# Designing a minibinder for a bacterial tautomerase family protein

The target is a bacterial tautomerase family protein: MPYINVRLMEDVLTPEQKQTIAEGITETLVRVIGEPIRGATWVLIDDIRSGQLVIGGDALTTDGVKQLLGSVPAAV

The starting minibinder: DEEDKFYFMEIELTDDVDEEEKAKYAAKIKDLKYDFNSYVEVKKKGDRLTLTIFAESGEPDELIKEPLDDFEKVVKVLKQ

Everything said here about structures and binding comes from computational prediction rather than measurement.

## 1. P60V, I64V, E72D

Each mutant is compared with the template, the best design so far, initially the starting sequence. On the binder's second helix, P60 grazes target Q17, I64 packs against Q17 and T20, and E72 touches T28 and forms a salt bridge with R31. With P60V, I64V and E72D, would you expect a stronger or weaker binder?

Prediction: Much weaker, with no reliable pose. Valine and aspartate are shorter than the isoleucine and glutamate they replace and may not reach their partners, though no single mutation can be blamed.

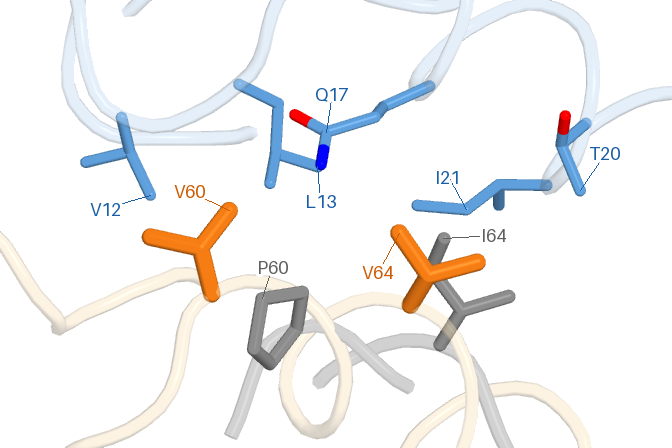
I64V and P60V near target V12, Q17 and T20, with old side chains gray, new ones orange and target residues blue. These views use one predicted model apiece and draw its polar contacts as dashes; some don't hold up in repeat predictions, and the text doesn't count them.

## 2. D4G, F6E

In the binder's opening loop, D4 forms a salt bridge with target K66, and F6 rests against target M9 and V65. What do you predict D4G and F6E do to target engagement?

Prediction: Engagement probably weakens, and the complex cannot be modelled confidently. Glycine gives up the charge pair, while glutamate brings a charge to a greasy patch. Either could hurt.

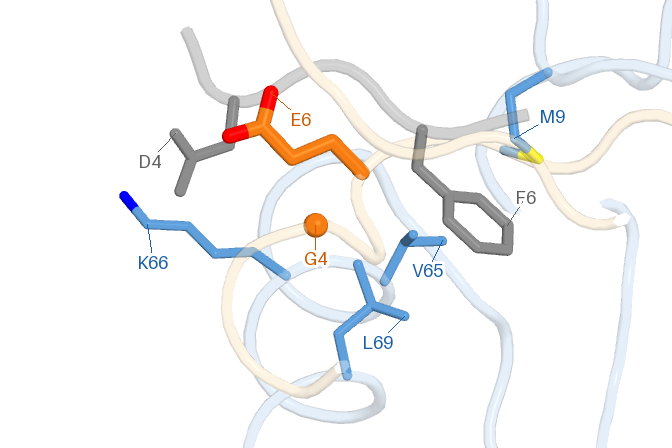
F6E and D4G overlaid on the template pose, near target M9, V65 and K66.

## 3. F6L, V75K

Binder F6 touches target M9 and V65, while V75, on the second helix, nestles among target L29, V32 and I33. Can the F6L, V75K mutant out-bind the template?

Prediction: No, it falls far short, and no dependable pose emerges. Leucine at least stays hydrophobic, so the likelier culprit is lysine, whose charge would be costly to bury among nonpolar side chains.

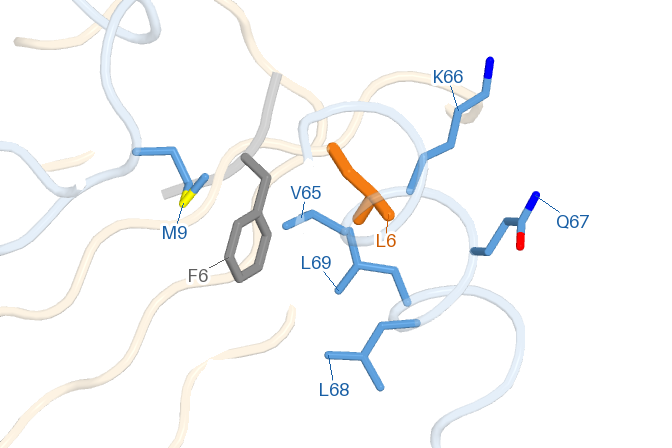
F6L overlaid on the template pose, near target M9, V65 and L69.

## 4. D1A, D15E, E72M

Binder D1 has no lasting target contact, D15 on the first strand brushes target M1, and E72 meets target T28 and R31. Would D1A, D15E and E72M make a stronger or weaker binder?

Prediction: Much weaker, with no trustworthy pose. Methionine cannot form the salt bridge to R31, a plausible cause, although the other mutations may contribute.

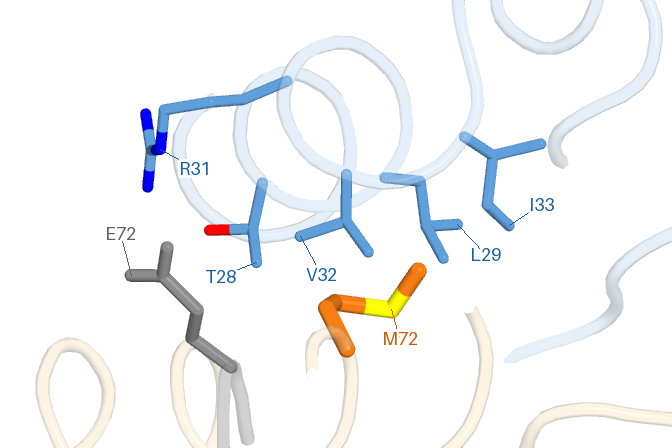
E72M overlaid on the template pose, near target T28, R31 and V32.

## 5. D15M, K76R

Binder D15 only skims target M1, and K76 on the second helix leans on target V32. How do you expect D15M and K76R to affect engagement?

Prediction: Engagement probably strengthens, and this mutant becomes the template. M15 finds no steady partner here, and R76 keeps the V32 contact while sitting near the like-charged target R31.

The pose also shifts. Binder E10 moves its backbone hydrogen bond from target N5 to R7, and binder M9 gains target L8 while leaving I25. Better strand pairing may explain the gain, but neither mutation can be credited alone.

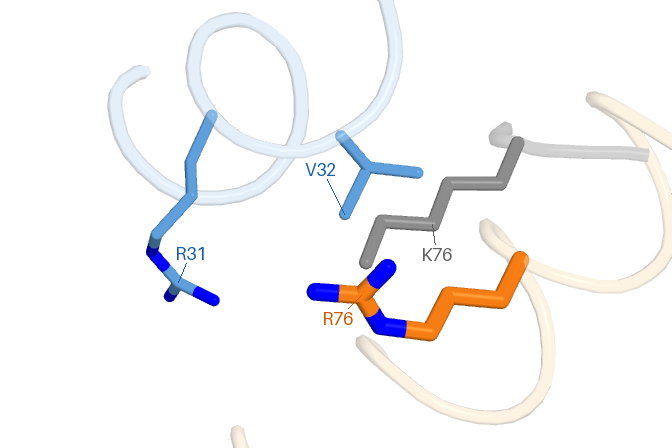
K76R beside target R31 and V32.

## 6. I64Q, F71G

On the binder's second helix, I64 touches target L13, Q17 and T20, and F71 lies against target I25, T28 and L29. Can I64Q with F71G out-bind the template?

Prediction: No, it falls far short and has no reliable pose. Glutamine makes a nonpolar contact polar, while glycine removes a whole ring and tends to destabilize helices. Together they probably strip away much of the helix's grip.

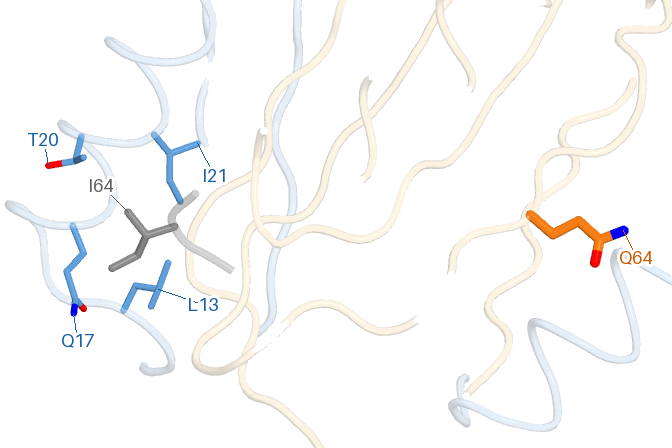
I64Q overlaid on the template pose, near target L13, Q17, T20 and I21.

## 7. L13F, Y39Q

Binder L13, on the first strand, packs against target P2 and I4. Y39, on the second strand, has no regular partner on the target. Would L13F and Y39Q give a stronger or weaker binder?

Prediction: Neither; it is comparable, so the template stays. F13 keeps the same partners, Q39 just brushes target S71 and V72, and binder E12 stops packing against target N5. Position 13 seems to have room for a larger hydrophobic residue.

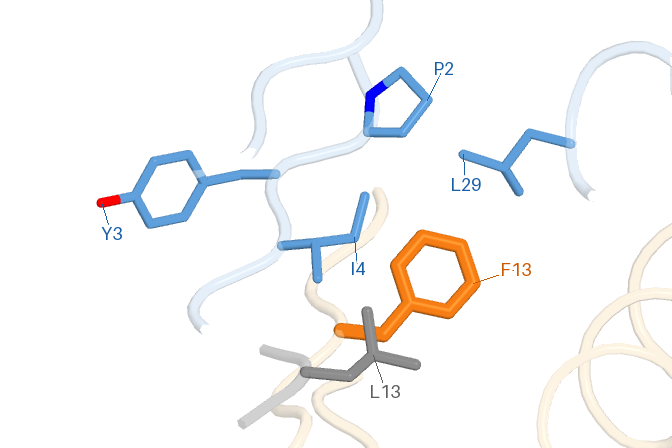
L13F near target P2, Y3, I4 and L29.

## 8. Y39R, F54Y, K79R

Binder Y39 makes no steady target contact, and F54 on the third strand grazes target L69. Near the binder's end, K79 touches target V32 and hydrogen-bonds to its backbone. What do you predict for engagement with Y39R, F54Y and K79R?

Prediction: Probably no change, and the template stands. R79 reproduces both of lysine's interactions, as another long, positive side chain might, while R39 and Y54 hold no target contact. Gains and losses elsewhere apparently cancel.

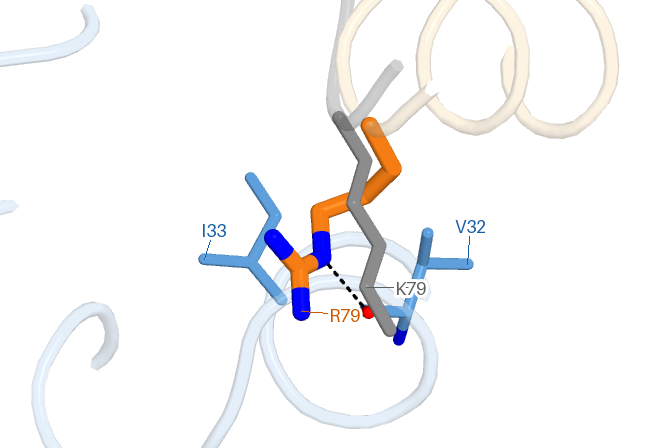
K79R near target V32 and I33, with the old binder overlaid on the new pose.

## 9. E10P, E12K

On the binder's first strand, E10 and E12 both form salt bridges with target R7, and their backbones bond to target R7 and N5, respectively. Can the E10P, E12K mutant out-bind the template?

Prediction: No, it falls short. The backbone bonds survive, but the salt bridges vanish, the pose shifts, and binder M9 loses target V6. Leaving R7 without an acidic partner, and putting a lysine nearby, probably costs affinity.

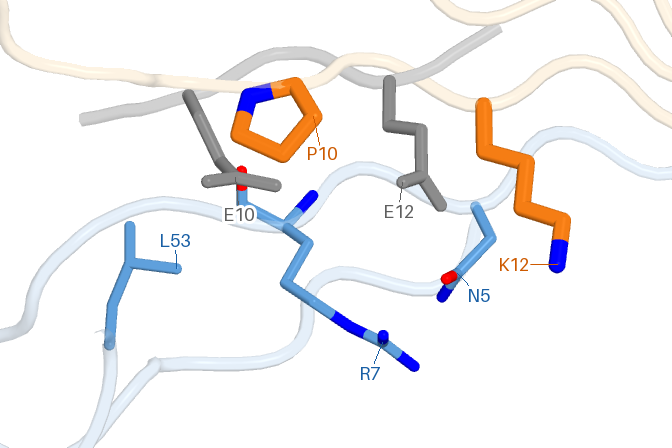
E12K and E10P near target N5, R7 and L53.

## 10. L13D, E72K

Binder L13 rests on target P2 and I4, while E72 touches target T28 and V32 and pairs with R31. Would you call L13D with E72K a stronger or weaker binder?

Prediction: Much weaker, with no convincing pose. Aspartate puts a charge on a hydrophobic surface, and lysine should repel R31. Every replacement of E72 accompanies a large predicted loss, although always alongside other mutations.

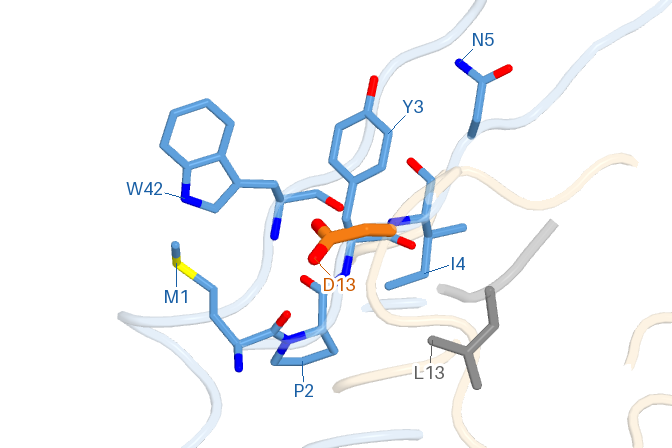
L13D overlaid on the template pose, near target P2, Y3 and I4.

## 11. L51A, G58K

Neither L51, on the binder's third strand, nor G58, in the following loop, keeps contact with the target. What do you predict L51A and G58K do to engagement?

Prediction: Engagement probably strengthens, and both mutations join the template. The new residues also stay off the target. Elsewhere, binder K5 and Y7 settle against target G64 and binder F6 gains a backbone hydrogen bond with target V65, while binder L13 loses target P2. The effect is presumably indirect, perhaps through the binder's own fold.

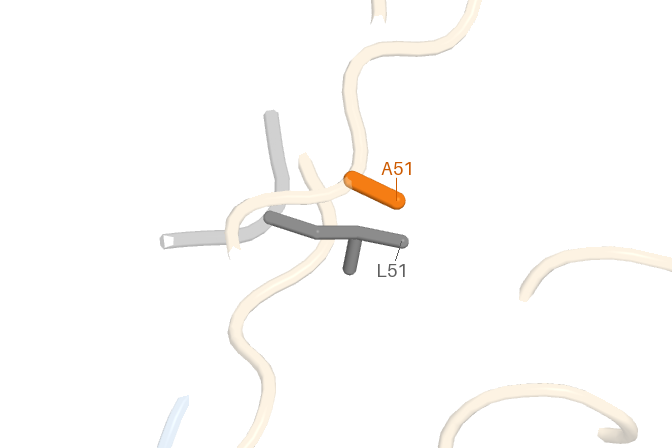
L51A, with no target residue close enough to draw.

## 12. D1S, E3L, S57A

D1 and E3 in the binder's opening loop, and S57 on its third strand, all lack steady target contacts. Can the D1S, E3L, S57A mutant out-bind the template?

Prediction: Yes, it can, and it becomes the new template. None of the new residues engages the target, and binder F8 and E56 lose target L68 while binder I64 loses target L13. The contacts do not explain this gain.

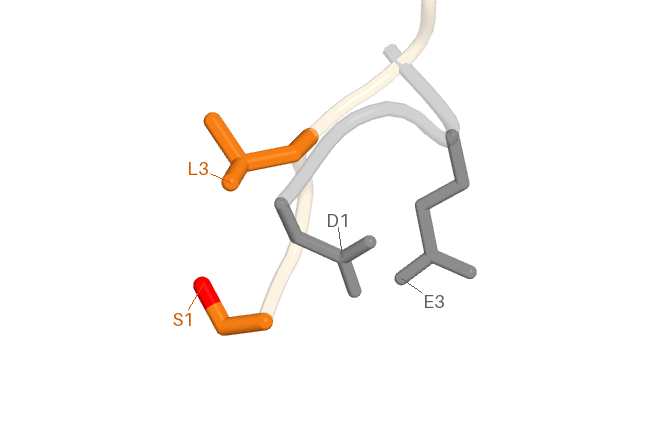
E3L and D1S with the old binder overlaid on the new pose, and no target residue close enough to draw.

## 13. E10P, K44A

Binder E10 meets target R7 through packing, a backbone hydrogen bond and a salt bridge. K44, on the binder's second strand, has no steady target partner. Would E10P and K44A make a stronger or weaker binder?

Prediction: Neither; the two are comparable, and the template is kept. P10 retains the packing and backbone bond, and A44 stays off the target. Binder F8 loses target M9 and I48, while binder D16 gains a hydrogen bond to target M1's backbone. E10's salt bridge seems dispensable here, perhaps because binder E12 remains.

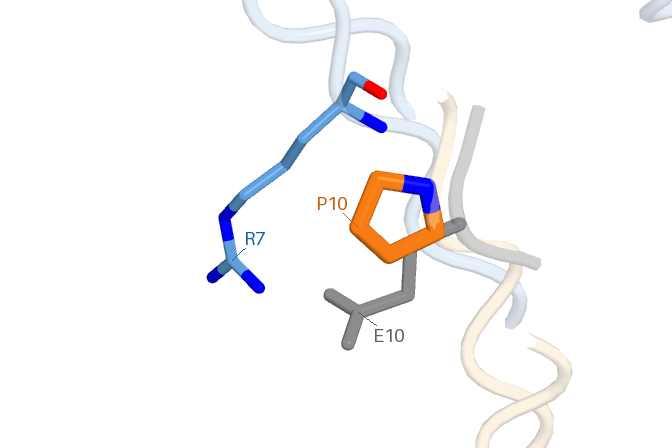
E10P beside target R7.

## 14. E10P, E59S

Binder E10 pairs with target R7, while E59, in the loop before the second helix, has no lasting target contact. What do you expect of engagement with E10P and E59S?

Prediction: Engagement probably weakens. P10 again loses only the salt bridge, and S59 grazes target L69. The pose shifts, with binder Y7 leaving target V12 and F8 leaving target M9 and I48. Since E10P ties when paired with K44A, the accompanying mutation appears to matter.

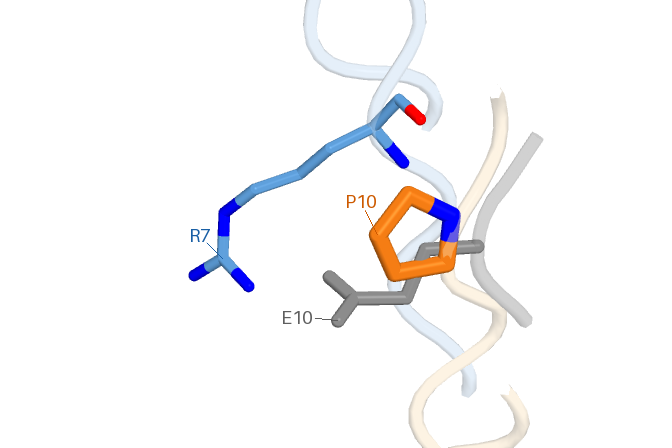
E10P alongside target R7.

## 15. T14Y, R76F

Binder T14 bonds backbone to backbone with target Y3, and R76 rests on target V32, close to R31. Can T14Y with R76F out-bind the template?

Prediction: No, it falls short. Y14 keeps the backbone bond and adds packing against Y3, while F76 keeps V32 and removes the like-charge pairing. These apparent benefits leave the loss unexplained, a reminder that extra contacts need not improve a design.

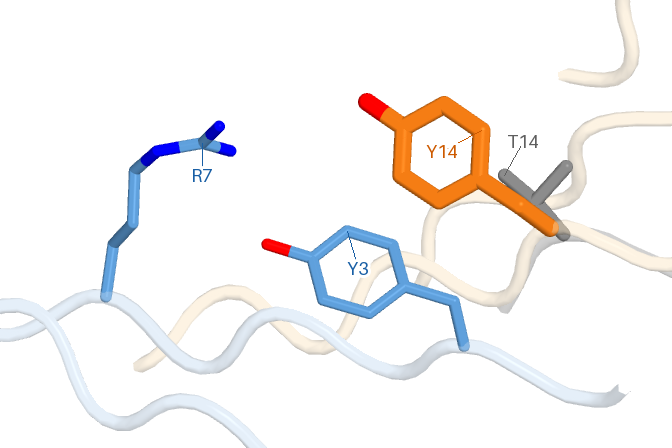
T14Y near target Y3 and R7.

## 16. F8L, E10P

On the binder's first strand, F8 fits among target M9, I48, L53 and V65, and E10 pairs with target R7. Would F8L and E10P yield a stronger or weaker binder?

Prediction: Much weaker. L8 holds none of the ring's contacts, while P10 keeps its backbone bond and packing with R7. The drop exceeds those of the earlier E10P mutants, suggesting that leucine is too small for this pocket.

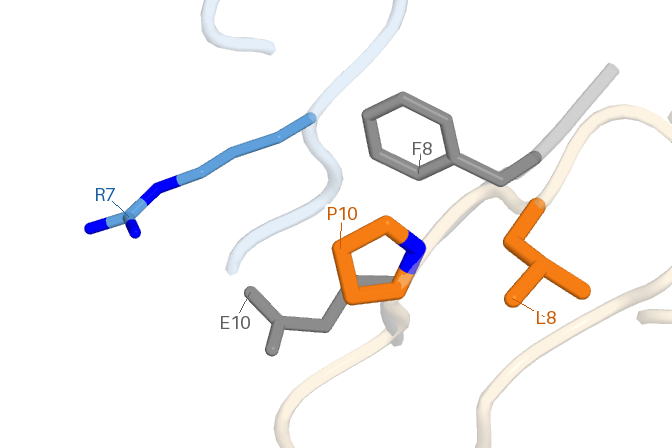
F8L and E10P with target R7, the old binder overlaid on the new pose.

## 17. F6P, F8P, E10P

Binder F6 bonds to the backbone of target V65, F8 fills the pocket by target I48 and L53, and E10 pairs with target R7. What do you predict F6P, F8P and E10P do to engagement?

Prediction: Engagement probably becomes much weaker. The pose shifts, P6 loses contact, P8 merely skims target L60 and V65, and P10 only brushes target R7 and L8. Proline lacks a backbone NH and restricts the chain, so this run of prolines likely disrupts strand pairing besides removing the F8 ring.

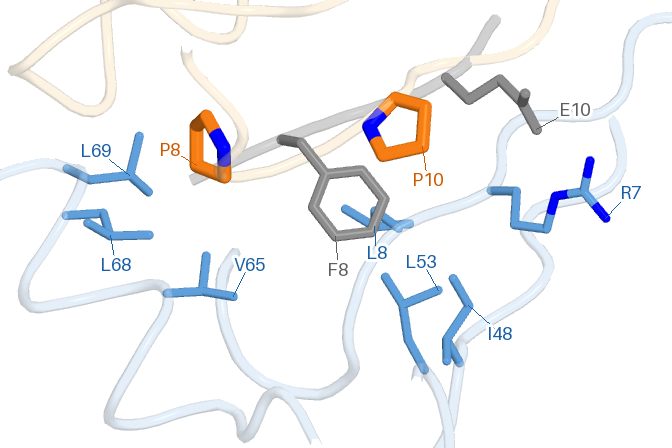
F8P and E10P near target R7, I48, L53 and V65.

## 18. E12Y, L13M, T14A

Along the binder's first strand, E12 bonds to target N5's backbone and pairs with R7, L13 touches target I4, and T14 bonds to target Y3's backbone. Can E12Y, L13M and T14A together out-bind the template?

Prediction: No, they tie, and the template stays. Y12 trades the salt bridge for packing against Y3 and N5, M13 keeps I4, and both backbone bonds persist. This stretch probably relies more on its backbone than on particular side chains.

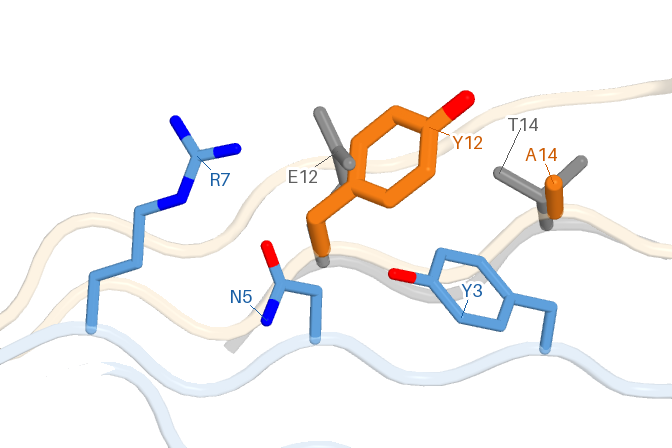
E12Y and T14A near target Y3, N5 and R7.

## What this target wants from a binder

The best design is mutant 12, carrying D1S, E3L, D15M, L51A, S57A, G58K and K76R. It has a confidently modelled interface and is predicted to bind far better than the starting design.

Its sequence: SELDKFYFMEIELTMDVDEEEKAKYAAKIKDLKYDFNSYVEVKKKGDRLTATIFAEAKEPDELIKEPLDDFEKVVRVLKQ

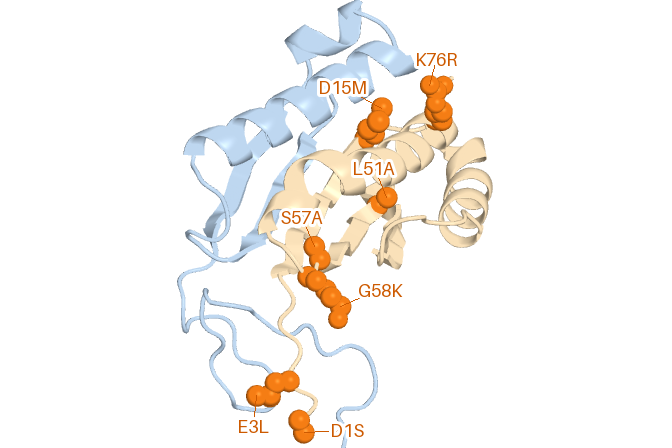
The final complex, with the target pale blue, the binder pale orange and side chains that differ from the start as orange spheres.

The predictions favor a binder strand whose positions 10, 12 and 14 pair with the backbone of target R7, N5 and Y3. They favor a large aromatic at binder position 8 for the pocket of target M9, I48, L53 and V65, and hydrophobic residues at 9 and 13, facing target V6 and I4. Leucine, phenylalanine and methionine all appear acceptable at 13. Either glutamate at 10 or 12 can go in some combinations, but keeping at least one near target R7 looks safer.

On the binder's second helix, the predictions favor nonpolar I64, L68, F71 and V75 against the target helix running from Q17 to I33. They also favor E72 opposite target R31, and long, positive side chains at 76 and 79 over target V32.

The changes to avoid, judging from mutants with several mutations each, are shrinking F8 or F71, replacing E72, putting charges at 6, 13 or 75, and crowding the strand with prolines. Positions away from the interface deserve attention too, since the predicted gains come largely with mutations that make no new direct contact.